User: A tyrosine flanked by phenylalanines marks a helix of YwnH, a putative bacterial phosphinothricin acetyltransferase. How does this 69-residue minibinder meet that site?

Target: MNLITRTALASDAKSITDIVNPIIESGRYVILDSTFSVSDQSFFIQYFPVNGVFLVAEDHDSKTVLGYQTVEPYASYSRALDHVGIITTYVDEKHHRQGVATSLFASTLDIARSRGFEKLVAQVRSDNEVALHTYLKHGFEVSGRAKSHAKINGKYIDEITLEVFL

Starting binder: MTFSQVLLKNMKIAQQLRREYKAKVGGEDDEIDYSLIPESTIKAEIAKDKEATEEEKELMLKIIQDMLQ

Backbone model:
């Protein structure tokens, strides 16, 4: 596998929905409860903030998208928060432990720093052990826990906040 | 609200508008021209947002119209 990272394009929308929609439908990893159409995902890519980061990890040989990662401004309502980004990571479950997340983090954090972000925040379900381990491995630290924050399939789940300084 | 939260909200509105229009006109998604949904219908749905400013509602209208193309 010849792994590269690159900026997402609107034409990646189908590949991205093929990654995120099974994750949403599983009900095991994220709090999102509605899948994305390809056209909706294309608009996500097109409207994404220009100062944000939107990378895909691709097997260069097969041109298969294996995962993606975003950083977006934490809030638009106050310039006091302009230095804070919120990070989201999606890796195809079939490709865990193949360096996809490591490649995405290396590129994403470097670009986020160059764009003026000084801190990144991740919000992860307490029962998403893979994501928690992945963020901790890449230098994030737990900064908070919101108890019974999500209710999914009748079960209450805490949300953990993690942070890293760039 | 983050960009993702704002866009997901607008996607929900666009999906609702598509569902209602499809029920009204009949047919499959690839046969329906969703850009024909009247602006007044879109504005009525946007008006239900108690927290958005008028400037934000104007932006919502443009985003939703583009999503319906």

Expert: All structures and binding outcomes here are computational estimates, and none has been measured. The binder's first helix lies against target Phe36, Phe44, Tyr47, Phe48 and Pro49, with polar links to Asp40 and Glu72. Its third helix covers target Phe43 and Tyr47.

User: Is a binder with T2K, F3R and D66F expected to keep, gain or lose binding?

Expert: It is predicted to lose binding. Binder Thr2 only grazes the target, but Phe3 nestles among target Phe44, Tyr47, Phe48 and Pro49, and binder Asp66 hydrogen-bonds to that tyrosine. A charged arginine plausibly suits the hydrophobic pocket poorly, though the variant cannot be placed reliably and no substitution is isolated. The start remains the running best.

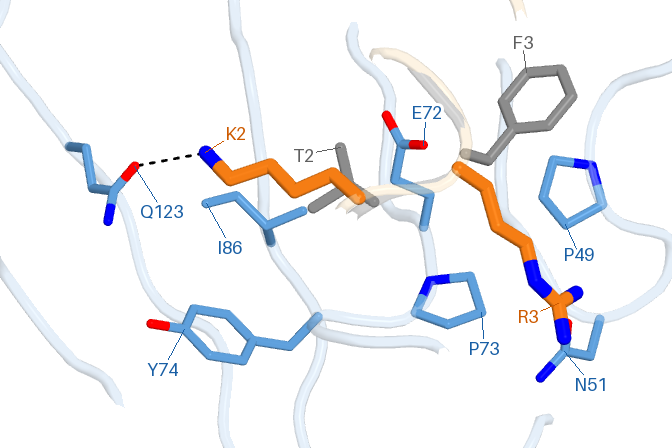
F3R and T2K near target Pro49, Glu72 and Tyr74, with old side chains gray, new ones orange and target residues blue. Throughout, dashed lines are the polar contacts of just the one model drawn; the text counts only contacts that most of the models share.

User: Do M1F, R18K and M67L give the target a stronger partner than the running best?

Expert: No, an equivalent one is predicted, so they are not kept. Binder residue 1 stays peripheral, and Leu67 touches target Phe43 as methionine does. Binder Arg18's salt bridge to target Asp40 disappears, as does binder Asp66's hydrogen bond, so those links may be dispensable here or their loss offset.

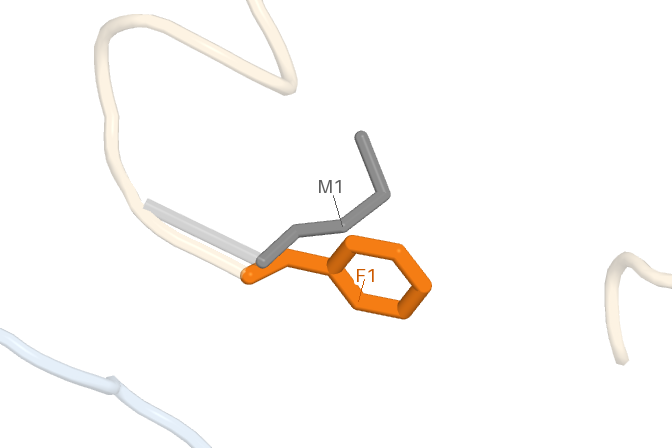
M1F, with no target residue close enough to be drawn.

User: Is L7F deleterious to binding?

Expert: No, it is predicted to be highly advantageous, and it joins the running best. In the binder's first helix, Leu7 reaches only target Phe44, whereas Phe7 also reaches Phe36, Asp40 and Phe43. The larger ring probably fills an aromatic hollow that leucine leaves partly empty. Binder Leu59 also settles onto target Tyr47, while binder Met11 and Met67 lose touch with target Asp40 and Phe43, respectively.

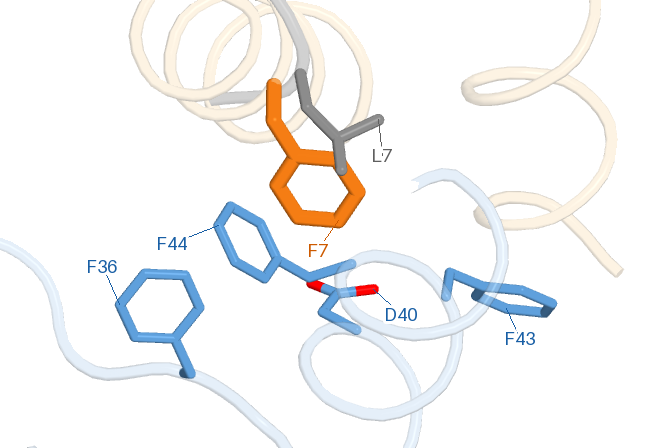
L7F among target Phe36, Asp40, Phe43 and Phe44.

User: Should the combination of S4T, K62S and Q65L be avoided?

Expert: Yes, predicted binding drops. Binder Thr4 keeps serine's hydrogen bonds to target Glu72 and adds contact with Phe44. In the binder's third helix, Ser62 only brushes target Tyr47, where lysine rests against it, and residue 65 makes no lasting contact in either form. This trial alone cannot assign the blame.

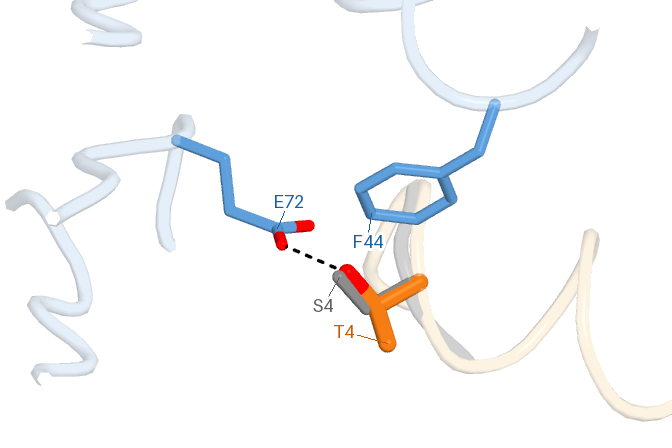
S4T beside target Phe44 and Glu72.

User: What's the likely effect of K62I?

Expert: A large loss in predicted binding. Binder residue 62 leaves target Tyr47, as do binder Leu59 and Ile63, and binder Glu56 loses its hydrogen bond to target Ser76. Regained contacts with target Asp40 and Phe43 do not compensate. Isoleucine branches close to the backbone and may disturb how the third helix sits.

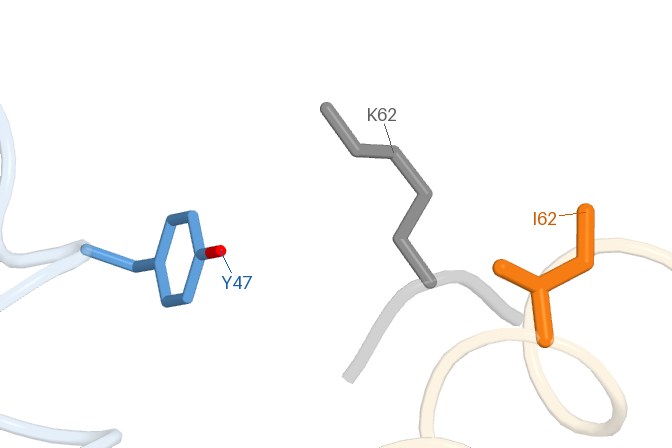
K62I beside target Tyr47.

User: Would K62S alone keep, gain or lose binding?

Expert: It is expected to keep it, and the running best stands. Binder Ser62 still touches target Tyr47 here. Lysine's charge and length therefore seem unnecessary, which suggests the previous loss comes from something isoleucine introduces.

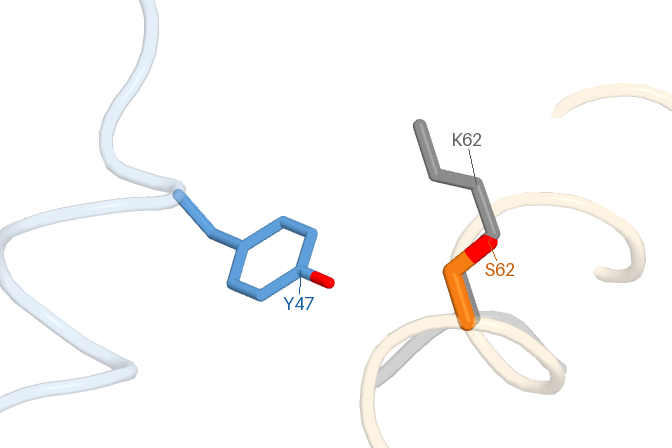
K62S beside target Tyr47.

User: Do S4T, E56D and K62S together make a stronger partner?

Expert: No, the modelled partner is equivalent and is not adopted. Binder Thr4 adds contact with target Phe44, binder Ser62 stays on target Tyr47, and the shorter Asp56 gives up the hydrogen bond to target Ser76. This casts suspicion on Q65L in the earlier trio, although contacts do not explain why it would hurt.

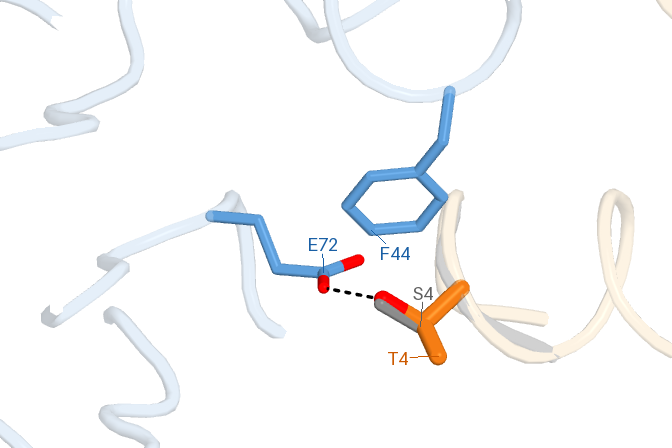
S4T with target Phe44 and Glu72.

User: Is E56D deleterious on its own?

Expert: No, it is predicted to be neutral, leaving the running best unchanged. Binder Asp56, one carbon shorter than glutamate, only skims target Ser76. The lost hydrogen bond apparently contributes little, perhaps because water can replace it.

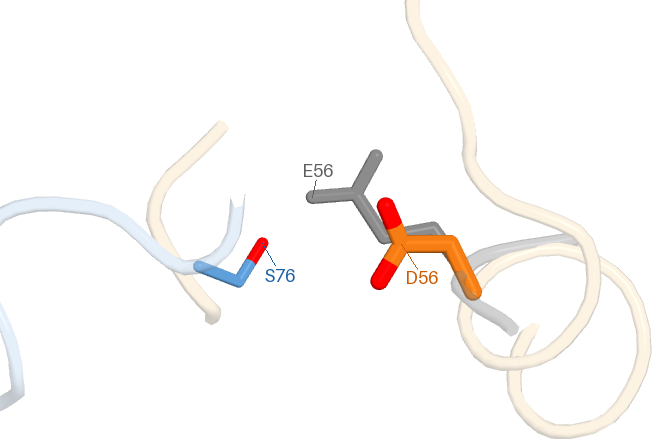
E56D beside target Ser76.

User: Should F7L with K12F and T53V be avoided?

Expert: Yes, computed binding drops sharply, and no dependable bound arrangement emerges. The binder gives up the Phe7 ring and also Lys12, which forms a salt bridge with target Asp33 and a hydrogen bond with Ser34. Binder Thr53, in a loop, has no stable contact to lose. Reversing L7F is a likely contributor, but the other substitutions may matter too.

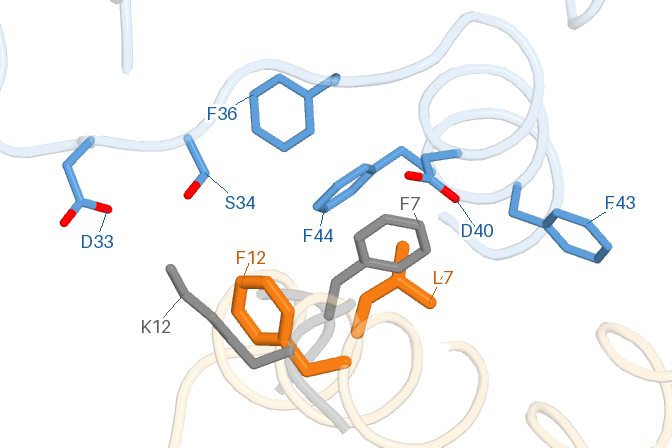
F7L and K12F near target Asp33, Ser34, Phe36, Phe43 and Phe44.

User: What's the likely effect of S4T, N10S and E56D together?

Expert: A gain in predicted binding, and all three enter the running best. Binder Thr4 holds target Glu72 while touching Phe44, and binder Asp56 again loses the bond to target Ser76. Binder Met11 and Met67 return to target Asp40 and Phe43, respectively. Since the similar trio with K62S is neutral, N10S may help, but it is not tested alone. Binder residue 10 has no persistent target contact either way, so any effect is presumably indirect.

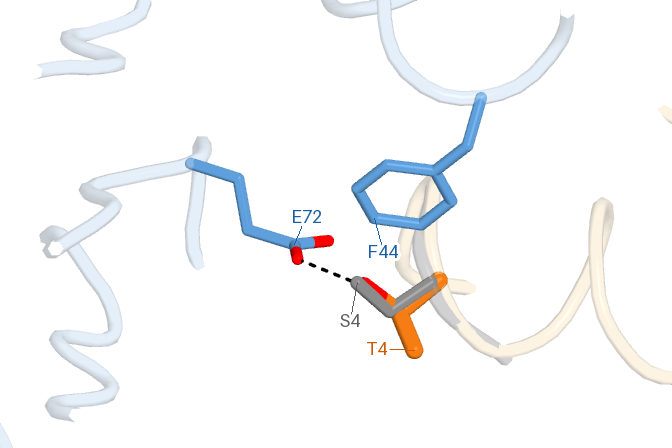
S4T next to target Phe44 and Glu72.

User: Is the F3W variant expected to keep, gain or lose binding?

Expert: It is expected to lose a great deal. Binder Trp3 retains phenylalanine's pocket contacts and even hydrogen-bonds to the backbone of target Tyr47. However, binder Phe7 loses target Asp40, and binder Leu59 loses target Tyr47. The bulkier double ring may fit only by displacing its neighbours.

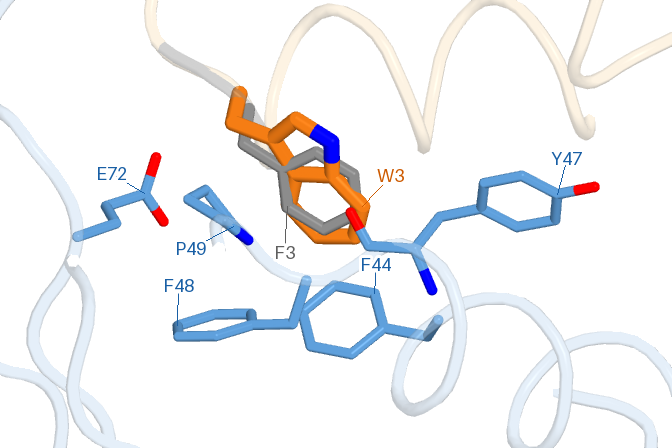
F3W among target Phe44, Tyr47, Phe48, Pro49 and Glu72.

User: Does D66L give the target a stronger partner?

Expert: No, a weaker one is predicted. Binder Leu66 lies against target Phe43 and Tyr47 as aspartate does, but cannot hydrogen-bond to the tyrosine. Binder Leu59 and Ile63 also leave that ring, and binder Met67 leaves target Phe43. Aspartate may help position the third helix in this design.

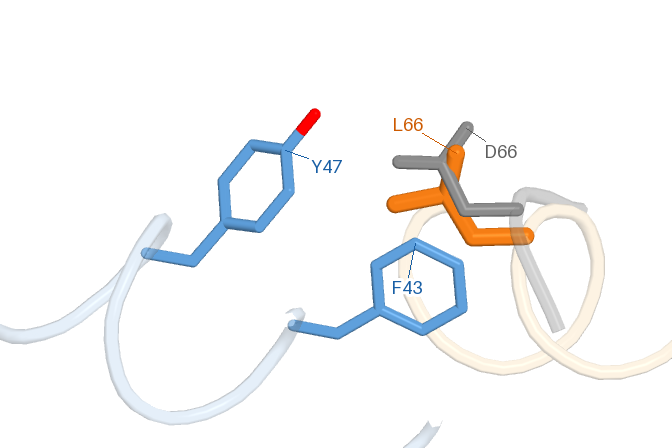
D66L beside target Phe43 and Tyr47.

User: Is the combination of F3H, L8F and M11H deleterious?

Expert: Yes, severely so in the prediction. Binder His3 keeps target Pro49 and the backbone bond to Glu72, but loses Phe44, Tyr47 and Phe48. Binder Phe8 adds contact with target Leu32, and binder His11 adds a hydrogen bond to target Asp40. The smaller, more polar ring at position 3 is a plausible cause, though it is not isolated.

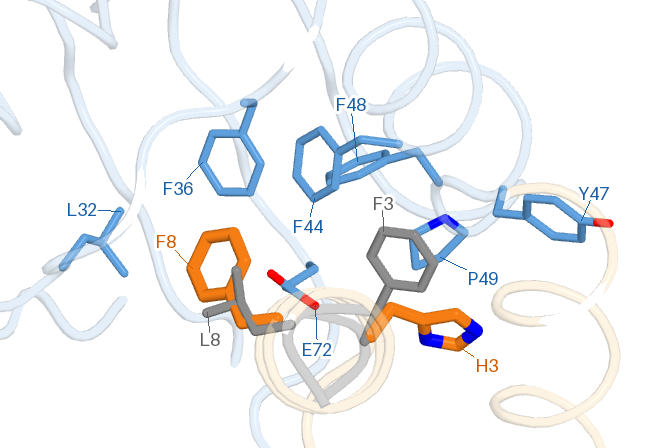
F3H and L8F near target Leu32, Phe36, Phe44, Tyr47 and Phe48.

User: Should L59A be avoided?

Expert: Yes, modelled binding drops. Leu59, in the binder's third helix, leans on target Tyr47, and alanine falls short of it. With no other contact changing, the loss probably reflects reduced hydrophobic cover for that ring.

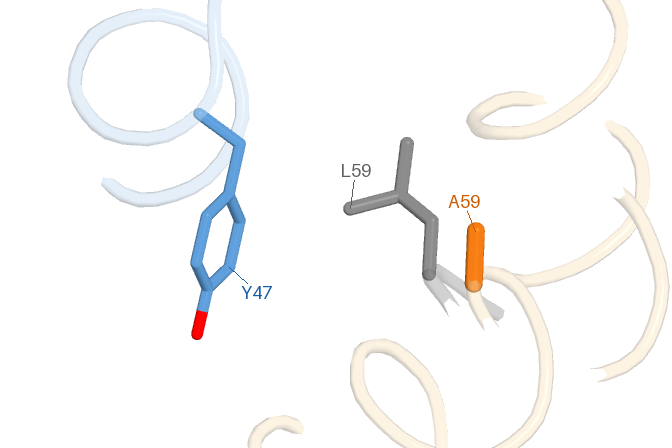
L59A beside target Tyr47.

User: What's the likely effect of F3L?

Expert: A large predicted loss in binding. Binder Leu3 touches the same target residues as phenylalanine, so those contacts do not explain it. Elsewhere, binder Met67 leaves target Phe43, while binder Thr2 and Leu8 gain contacts. Leucine may be unable to match a flat ring's fit against aromatic neighbours.

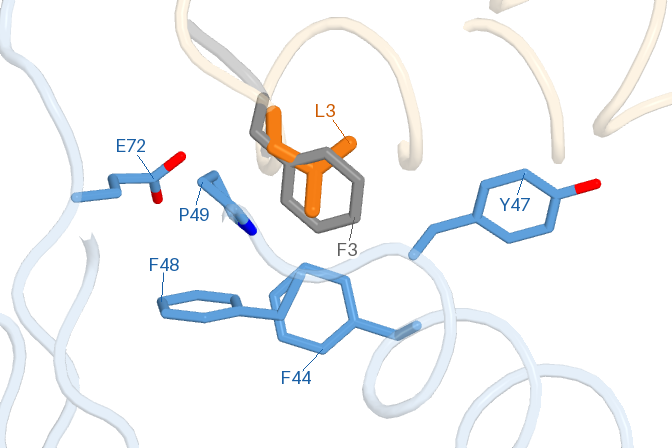
F3L among target Phe44, Tyr47, Phe48, Pro49 and Glu72.

User: Would F3T keep, gain or lose binding?

Expert: It is predicted to lose heavily. Binder Thr3 retains target Pro49 and the backbone bond to Glu72 but reaches none of the pocket's rings. Binder Lys62 and Met67 also lose target Tyr47 and Phe43, respectively. Threonine seems too small and polar for this space.

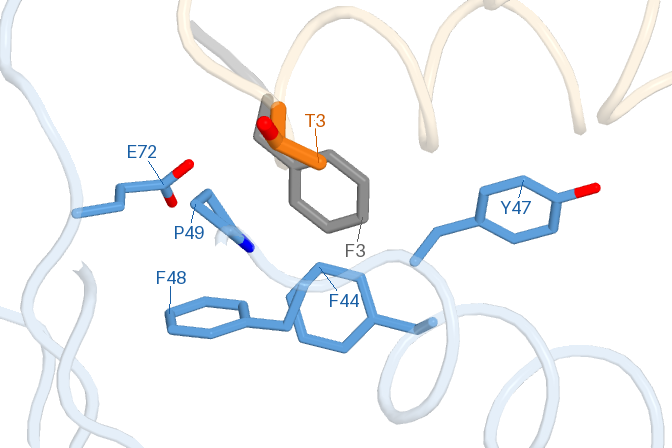
F3T among target Phe44, Tyr47, Phe48, Pro49 and Glu72.

User: Does M1S make a stronger partner than the running best?

Expert: No, the computed result is equivalent, so methionine stays. At the binder's tip, Ser1 forms a backbone hydrogen bond with target Ser76, which Met1 merely grazes. Binder Thr2 gains a hydrogen bond to target Glu72, and binder Thr53 meets target Tyr77. These loop contacts appear to add little.

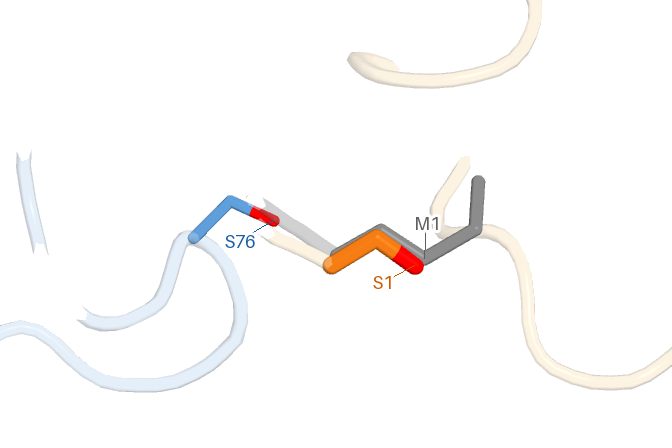
M1S beside target Ser76.

User: Are L8F, M11G and L59K together deleterious?

Expert: Yes, predicted binding falls steeply. Binder Phe8 reaches target Leu32 as well as Phe36, but Gly11 gives up methionine's contacts with target Phe36 and Asp40, and binder Lys59 fails to hold target Tyr47. Glycine may also loosen the first helix. Losing binder Leu59 probably contributes, as L59A suggests, but the effects cannot be separated.

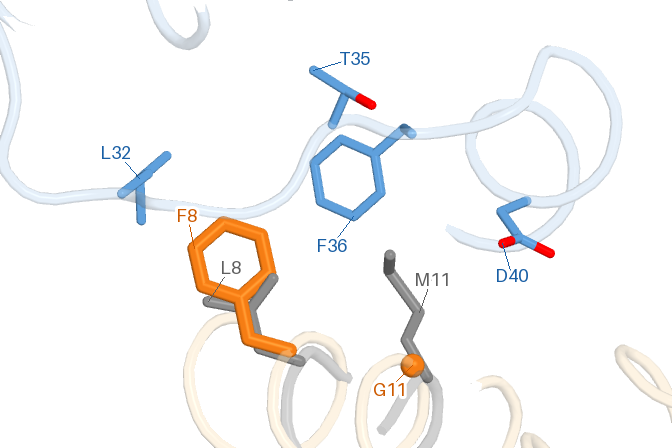
L8F and M11G near target Leu32, Thr35, Phe36 and Asp40.

User: Which design is best overall?

Expert: The one carrying S4T, L7F, N10S and E56D. It has a confidently modelled interface and is predicted to bind far better than the start.

Final binder: MTFTQVFLKSMKIAQQLRREYKAKVGGEDDEIDYSLIPESTIKAEIAKDKEATEEDKELMLKIIQDMLQ

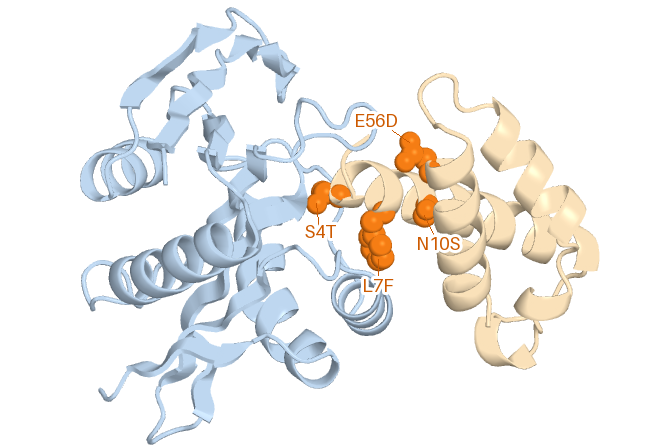
The whole final complex, with the target pale blue, the binder pale orange and side chains that differ from the start as orange spheres.

User: What does this target want from a binder?

Expert: The predictions favor two phenylalanines on the binder's first helix. Phe3 occupies the pocket of target Phe44, Tyr47, Phe48 and Pro49, where larger, aliphatic and polar replacements all fare much worse. Binder Phe7 spans target Phe36, Asp40, Phe43 and Phe44 and far outperforms leucine. Around them, serine or threonine at binder position 4 bonds to target Glu72, while binder Leu8 and Met11 cover target Phe36.

On the third helix, they favor surrounding target Tyr47 with hydrophobic binder Leu59 and Ile63 and a hydrogen-bonding Asp66. Binder position 62 accepts lysine or serine, and hydrogen bonds to target Ser76 appear optional. They argue against replacing either phenylalanine, trimming Leu59 to alanine, or placing isoleucine at 62 or leucine at 66. Even on this aromatic surface, shape and placement seem to matter more than added hydrophobicity.